# Tuning a nanobody against a Sphingobacterium inclusion body protein

An aspartate on a helix, just past a proline-rich loop, marks the site studied here on an inclusion body protein from Sphingobacterium.

Target sequence: MTKFLMPITPILRLGFRQVKSDRMTPTNVALRQNIDKAVIGTYPNFELDYSKIEISSGSFIGGGATGISASLGLLSINWDVTLNTLYQSKADDQVIILLYQPTANEFMTAPTPPMRADGAIDITIPDHLLGAKGHVWIFFADRKGSKVSGSTYLGEVDLL

Starting nanobody: EVQLLESGGGEVQPGGSLRLSCAASGFTFSTNSMSWYRQAPGKQREWVSVINRRGDTFYAESVKGRFTISRDNAKNTLYLQMSSLRAEDTAVYYCAKPDYTSWDSSNDYWGQGTLVTVKP

Structure prediction before any mutation:
């Protein structure tokens, strides 16, 4: 678990910012929660269940119905753009997307997050990541990064 | 390459109307979100409006109900219809296309801007 979470520390600082802990950093909160939920098997044969990994925790509204596909070297992701006044969601909220390709042991995220209002994104998959499976997570944050949604695991995709 | 060319700016009285256009080329216009931003003298550039590939429209609170964003995918053109203009709307208006296609870096593409002046 630590080898998986340490490379994405900046994302975890945002994604776990809302979790109040007087004695733990956001990264340590993320580590503890994911050990309890996403590590499977018994000593010494532990594995990660990627579908149970959470890269954020919070009360902000997410993207509703989400879709993911990969084709022709593009990763395509779509989400619901509906705003909810009770949660004060806005068109310019950040959409945080994480790709992990286990064969290459490589993480990818966009340096500039798309806006919630965009509703979809097509991202070029680097050539060296093609031909293998990838795992994708999504979560939402307000423009200032003070509120975050929980993360959604979008599943495993063949990076074609 | 990607080109964005704004037009339609000018001087107008308070309460007046203007229509801005942005001619786009060098990319598949219909699959991209398109945005308007503005920058008043001495201020940071601010987001005004966005229209996504599905045609959903969103506005900054300061312009909601007065401005209308639209697109014509056949002409590769983005529009901003501005009405009930106020002195605080005086700014250079920019058409923008985000670039999220690279994991290495992201640079939005911007036009040169068109000046809108609302005389007090």
């Amino acid at each position: 678990m630590t080898k998986f979470l340490m490379p994405i520390t900046p994302i975890l600082r945002l994604g776990f910012r809302q979790v109040k802990s007087d004695r733990m950093t956001p990264t340590n909160v993320a580590l503890r929660q994911n050990i309890d939920k996403a590590v499977i098997g018994t000593y010494p044969n532990f594995e990660l269940d990627y579908s149970k990994i959470e890269i954020s925790s919070g009360s902000f509204i997410g993207g509703g119905a989400t879709g993911i596909s990969a084709s022709l070297g593009l990763l395509s992701i779509n989400w619901d753009v509906t705003l909810n006044t009770l949660y004060q969601s806005k068109a310019d909220d950040q959409v945080i997307i994480l790709l992990y390709q286990p064969t290459a042991n490589e993480f990818m995220t966009a340096p500039t997050p798309p806006m919630r209002a965009d509703g979809a994104i097509d991202i070029t998959i680097p050539d060296h990541l093609l031909g293998a499976k990838g795992h994708v997570w999504i979560f939402f944050a307000d423009r200032k990064g003070s509120k975050v949604s929980g993360s959604t695991y979008l599943g495993e995709v063949d990076l074609l | 390459e990607v080109q964005l060319l704004e037009s339609g700016g000018g001087e107008v009285q308070p309460g007046g109307s203007l229509r801005l256009s942005c001619a786009a080329s060098g990319f598949t216009f219909s699959t991209n979100s398109m945005s308007w931003y503005r920058q008043a003298p001495g201020k940071q550039r601010e987001w005004v409006s966005v229209i996504n590939r599905r045609g959903d429209t969103f506005y900054a609170e300061s312009v909601k109900g007065r401005f209308t964003i639209s697109r014509d995918n056949a002409k590769n053109t983005l529009y901003l219809q501005m009405s009930s203009l106020r002195a605080e709307d005086t700014a250079v208006y920019y058409c923008a296309k985000p670039d999220y296609t690279s994991w290495d870096s992201s640079n939005d593409y911007w036009g040169q801007g068109t000046l809108v002046t609302v005389k007090p």

All structures and binding outcomes were predictions, untested by experiment. Residues are numbered sequentially along each chain, not by an antibody scheme. Each round mutated the parent sequence, meaning the best binder so far.

## Round 1: S33D, F58Y, Y100F

The binder's S33 hydrogen-bonded to target D118, F58 lay against target V81, L83, A91 and A117, and Y100 against P114 and I121. Together, S33D, F58Y and Y100F greatly weakened predicted binding. No reliable pose emerged, though repulsion between D33 and the target's D118 is one plausible cause.

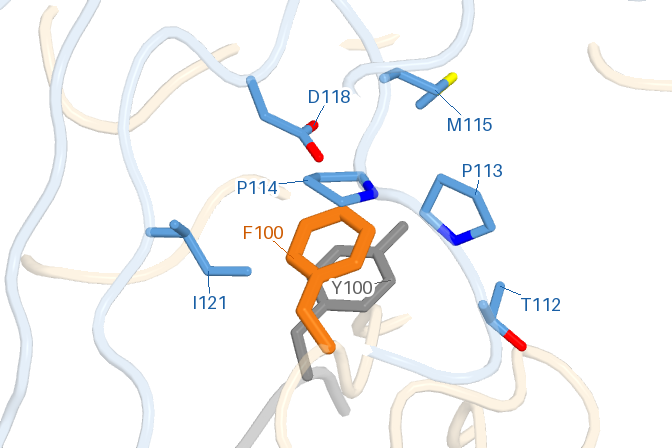
Y100F overlaid on the parent pose, with the old side chain gray, the new one orange and target residues, including P114 and I121, blue. These views use one predicted model apiece and draw its polar contacts as dashes; the discussion ignores those that don't recur across predictions.

## Round 2: S33T, N52L

Like S33, the binder's N52 touched target D118, and it also hydrogen-bonded to the A117 backbone. Introduced into the parent sequence, S33T and N52L produced a large loss in predicted binding. The variant could not be placed confidently. Leucine's side chain cannot form hydrogen bonds, which may have contributed.

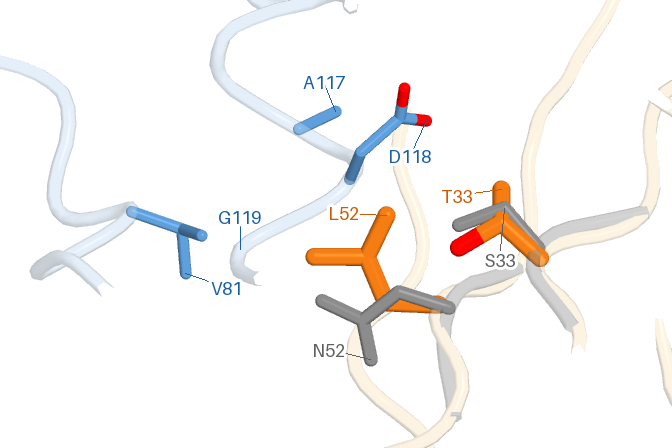
N52L and S33T overlaid on the parent pose near target A117 and D118.

## Round 3: D108T

D108, in the binder's CDR3, had no lasting target contact. Binding was modelled for D108T, which helped. T108 made no lasting contact either, so the contacts did not explain the gain. The mutation was carried forward.

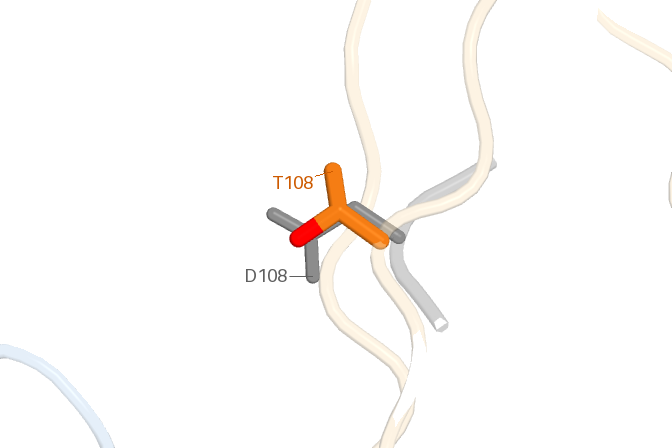
D108T, with no target residue near enough to draw.

## Round 4: P98K, N107K

Neither P98 nor N107 in CDR3 steadily engaged the target. Relative to the parent sequence, P98K with N107K was predicted to favor complex formation, and both were kept. K98 rested on target T112 and hydrogen-bonded to the P113 backbone, K107 grazed T112, and Y100 gained contact with target A110. A closer fit to the proline-rich loop may have helped, but neither mutation was tested alone.

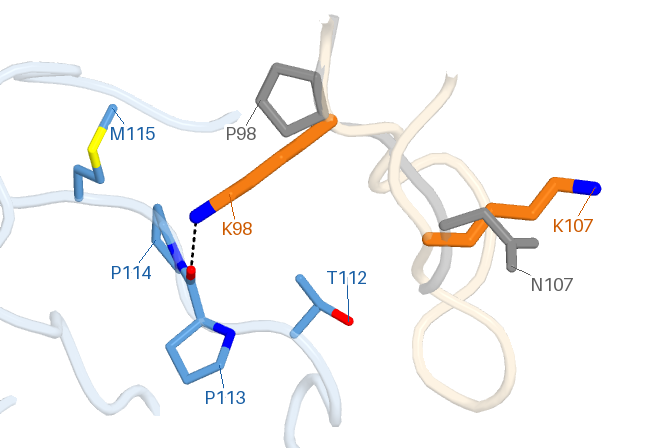
P98K and N107K beside target T112 through M115.

## Round 5: N52S, D104Y

The binder's N52 engaged target A117 and D118, while D104 only brushed target P111. N52S and D104Y sharply weakened computed binding, leaving no trustworthy pose. Serine may be too short to replace asparagine's hydrogen bond, although the bulky tyrosine could also have interfered.

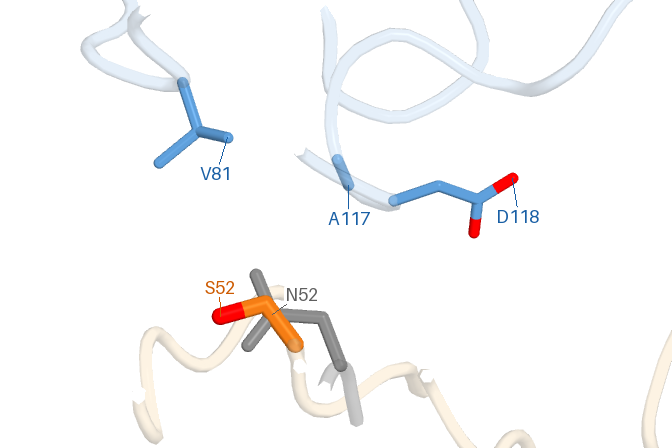
N52S near target V81, A117 and D118.

## Round 6: Y100L, D104S, S106D

The binder's Y100 contacted target A110, P113, P114 and I121 and hydrogen-bonded to the T112 and P113 backbone. D104 skimmed target P111, and S106 hydrogen-bonded to T112. Introducing Y100L, D104S and S106D produced a predicted loss in binding.

L100 retained only P114 and I121, S104 still skimmed P111, and D106 lay against P111 and T112 without hydrogen bonds. A looser hold on this loop probably outweighed contacts gained elsewhere.

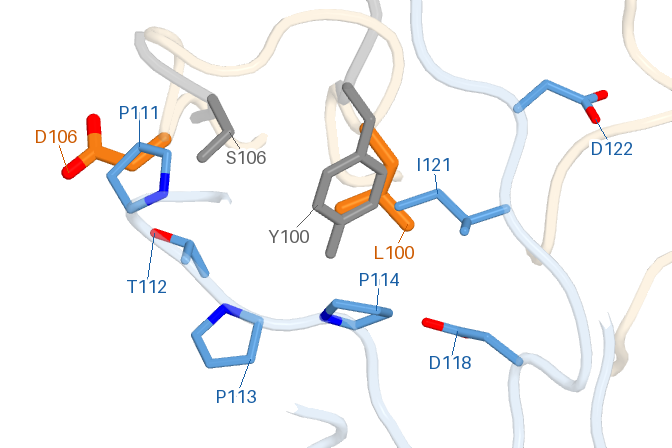
Y100L and S106D with target P111 through P114 and I121.

## Round 7: N52Y, D56I, S106N

In the binder, N52 and S106 hydrogen-bonded to target A117 and T112 respectively, and D56 grazed target V81. Binding was modelled for N52Y, D56I and S106N, which hurt it severely. With no dependable pose, crowding of the target helix by tyrosine remained only a possible explanation.

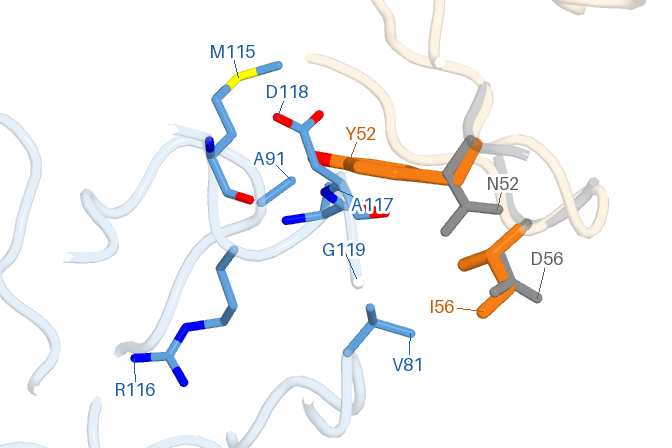
N52Y and D56I overlaid on the parent pose near target V81, A117 and D118.

## Round 8: F58Y, T101L, K107L

The binder's F58 occupied the target's nonpolar patch around V81 and L83, T101 bonded through its backbone to target T124, and K107 brushed T112. Relative to the parent sequence, F58Y, T101L and K107L seemed to disfavor the modelled complex.

Y58 kept its packing and added a hydrogen bond to the V81 backbone, L101 kept the T124 bond, and L107 lost contact. The binder's S106 also lost its bonds to T112. No single cause stood out, but an added hydrogen bond evidently did not guarantee improvement.

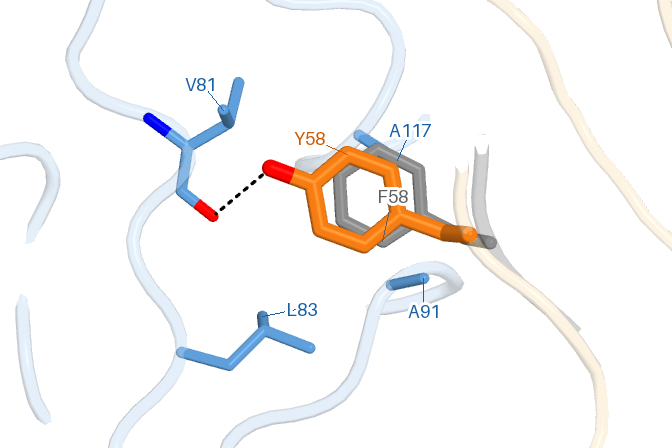
F58Y among target V81, L83, A91 and A117.

## Round 9: R54N, K98P, K107R

The binder's R54 lightly touched target W79, V81 and G119, K98 engaged T112 and P113, and K107 grazed T112. R54N, K98P and K107R left predicted binding about as it was, and the parent sequence stayed. None of the new residues made steady contact. K98's contacts therefore looked dispensable, unless the other mutations compensated.

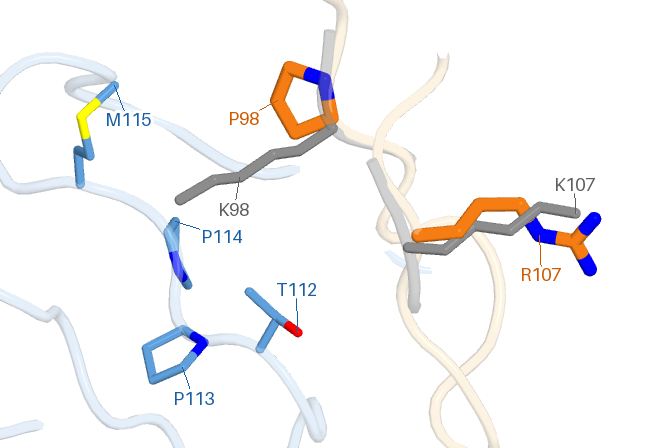
K98P and K107R beside target T112 through M115.

## Round 10: S106V

The binder's S106 hydrogen-bonded to target T112 through both backbone and side chain. Introduced alone, S106V produced essentially no change in predicted binding and was not kept. Valine packed against target P111 and T112, while several contacts shifted elsewhere. Nonpolar packing may have offset the lost hydrogen bonds.

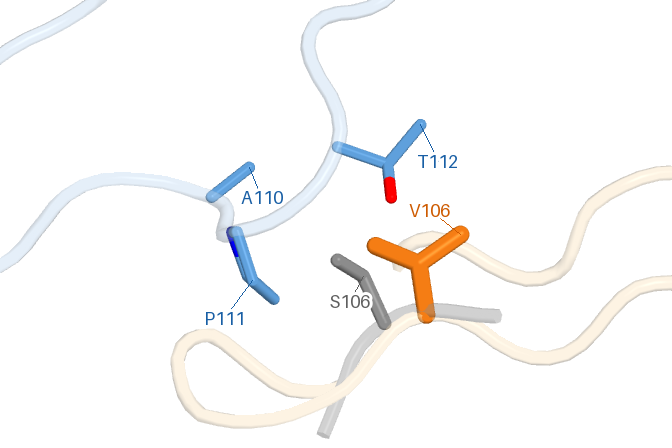
S106V beside target A110, P111 and T112.

## Round 11: D104E

The binder's D104 just reached target P111. Binding was computed for D104E, which neither helped nor hurt appreciably, so the parent sequence remained. E104 touched P111 just as lightly, as might be expected of a peripheral mutation that preserves charge.

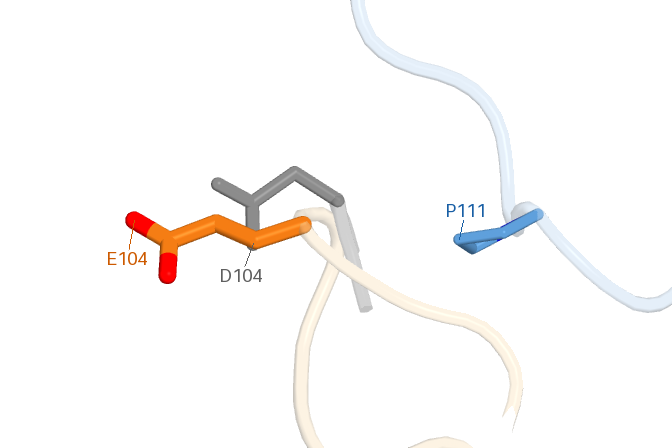
D104E next to target P111.

## Round 12: N52R, D104I, S106L

The binder's N52 met target A117 and D118, D104 bordered P111, and S106 bonded to T112. Compared with the parent sequence, N52R, D104I and S106L were predicted to strongly disfavor complex formation. No convincing pose resulted. Arginine might seem a natural partner for D118, but could be too long for the space asparagine filled.

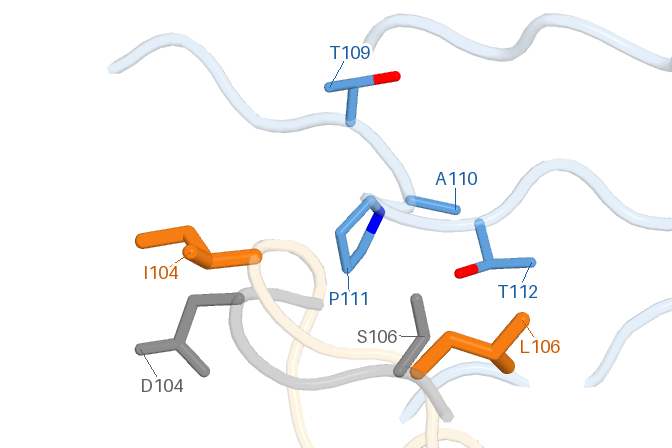
S106L and D104I near target T109 through T112.

## Round 13: N52Y, R54N, W103Y

The binder's W103 nestled among target L75, I97, L99, M108, T109 and I123 and hydrogen-bonded to the T124 backbone. N52 held the target helix, while R54 made only glancing contacts. N52Y, R54N and W103Y greatly weakened predicted binding, and the pose became uncertain. Tyrosine may underfill the tryptophan's pocket, though N52Y had already appeared in a large loss.

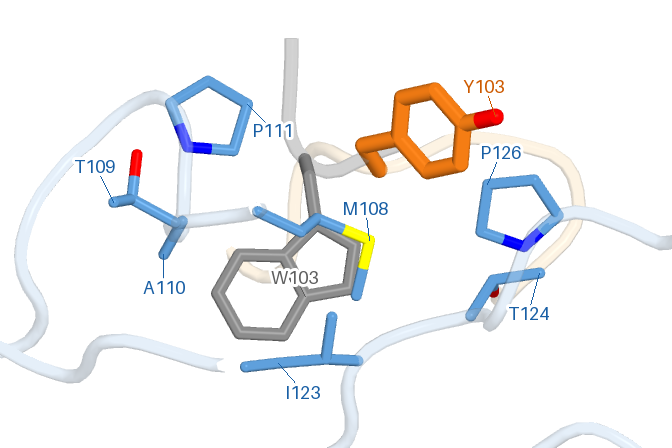
W103Y with target M108, T109, I123 and T124.

## Round 14: V50A, R53S, W103D

In the binder, V50 touched target M115, R53 lay on A120 and formed a salt bridge with D122, and W103 filled its pocket. Introducing V50A, R53S and W103D produced a steep predicted loss, with no reliable pose. Reduced packing, a missing salt bridge and a charge facing a hydrophobic pocket could each have contributed.

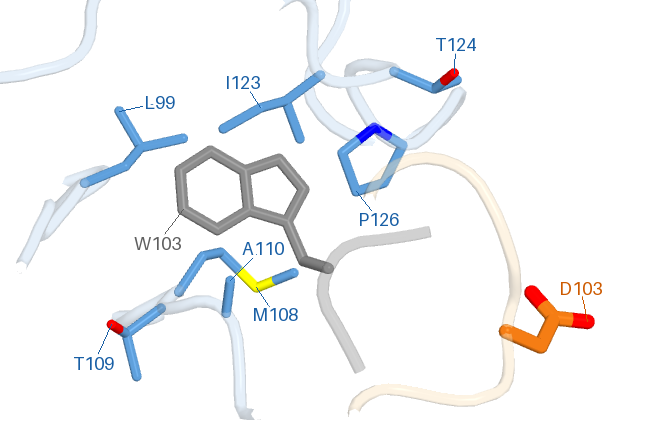
W103D overlaid on the parent pose near target L99, M108 and I123.

## Round 15: S35Y, R54N, D104E

The binder's S35 scarcely reached target M115, R54 skimmed W79, V81 and G119, and D104 brushed P111. Binding was modelled for S35Y, R54N and D104E, which helped, and all three were kept.

Y35 packed against M115 and hydrogen-bonded to target D118, while S33 lost its packing there but kept its hydrogen bond. N54 had no steady contact, and E104 grazed target M108 and P111. Tyrosine's longer reach offers a plausible explanation, since D104E alone had been neutral, but S35Y was never separated from the other two.

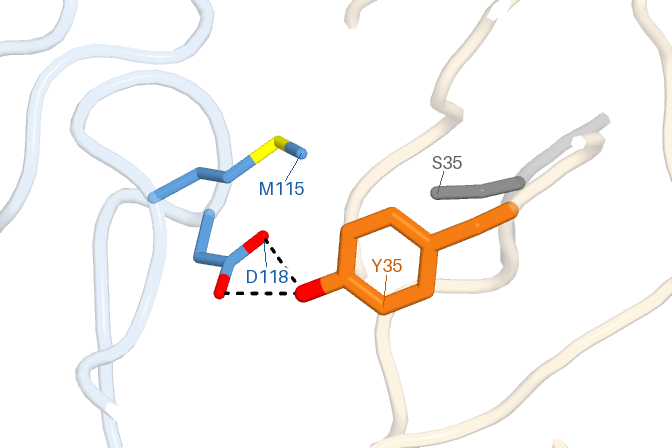
S35Y with target M115 and D118.

## The resulting design

The best design carried S35Y, R54N, P98K, D104E, N107K and D108T. Its interface was confidently modelled, and its predicted binding was far better than the starting nanobody's.

Final sequence: EVQLLESGGGEVQPGGSLRLSCAASGFTFSTNSMYWYRQAPGKQREWVSVINRNGDTFYAESVKGRFTISRDNAKNTLYLQMSSLRAEDTAVYYCAKKDYTSWESSKTYWGQGTLVTVKP

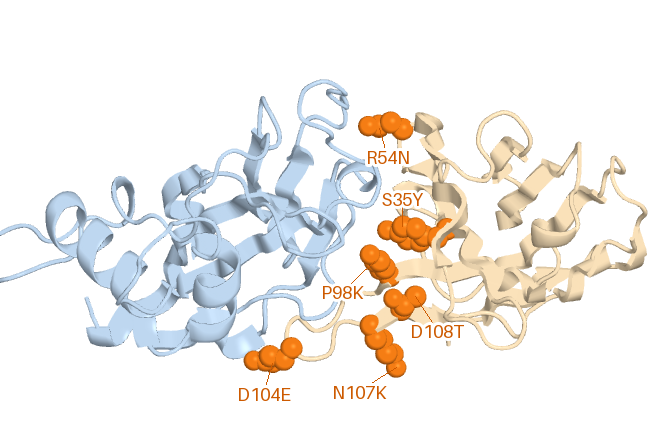
The final complex, with the target pale blue, the binder pale orange and the mutated side chains as orange spheres.

## What this target wants

Around the target's A117 and D118, the predictions favored neutral hydrogen-bonding side chains on the binder: S33, Y35 and N52. They also favored aromatics on the nonpolar surfaces, with F58 on the V81 and L83 patch, Y100 along the proline-rich loop and W103 in the hydrophobic pocket. R53 supplied a positive partner for target D122. Threonine was preferred to aspartate at binder position 108, while positions 54, 98, 104, 106 and 107 tolerated some change.

The predictions argued most against replacing the binder's S33, N52 or W103. Every variant that did so fared far worse, whether position 52 became smaller, larger, nonpolar or charged. Those variants all carried several mutations, so the warning rests on a recurring pattern rather than on isolated tests.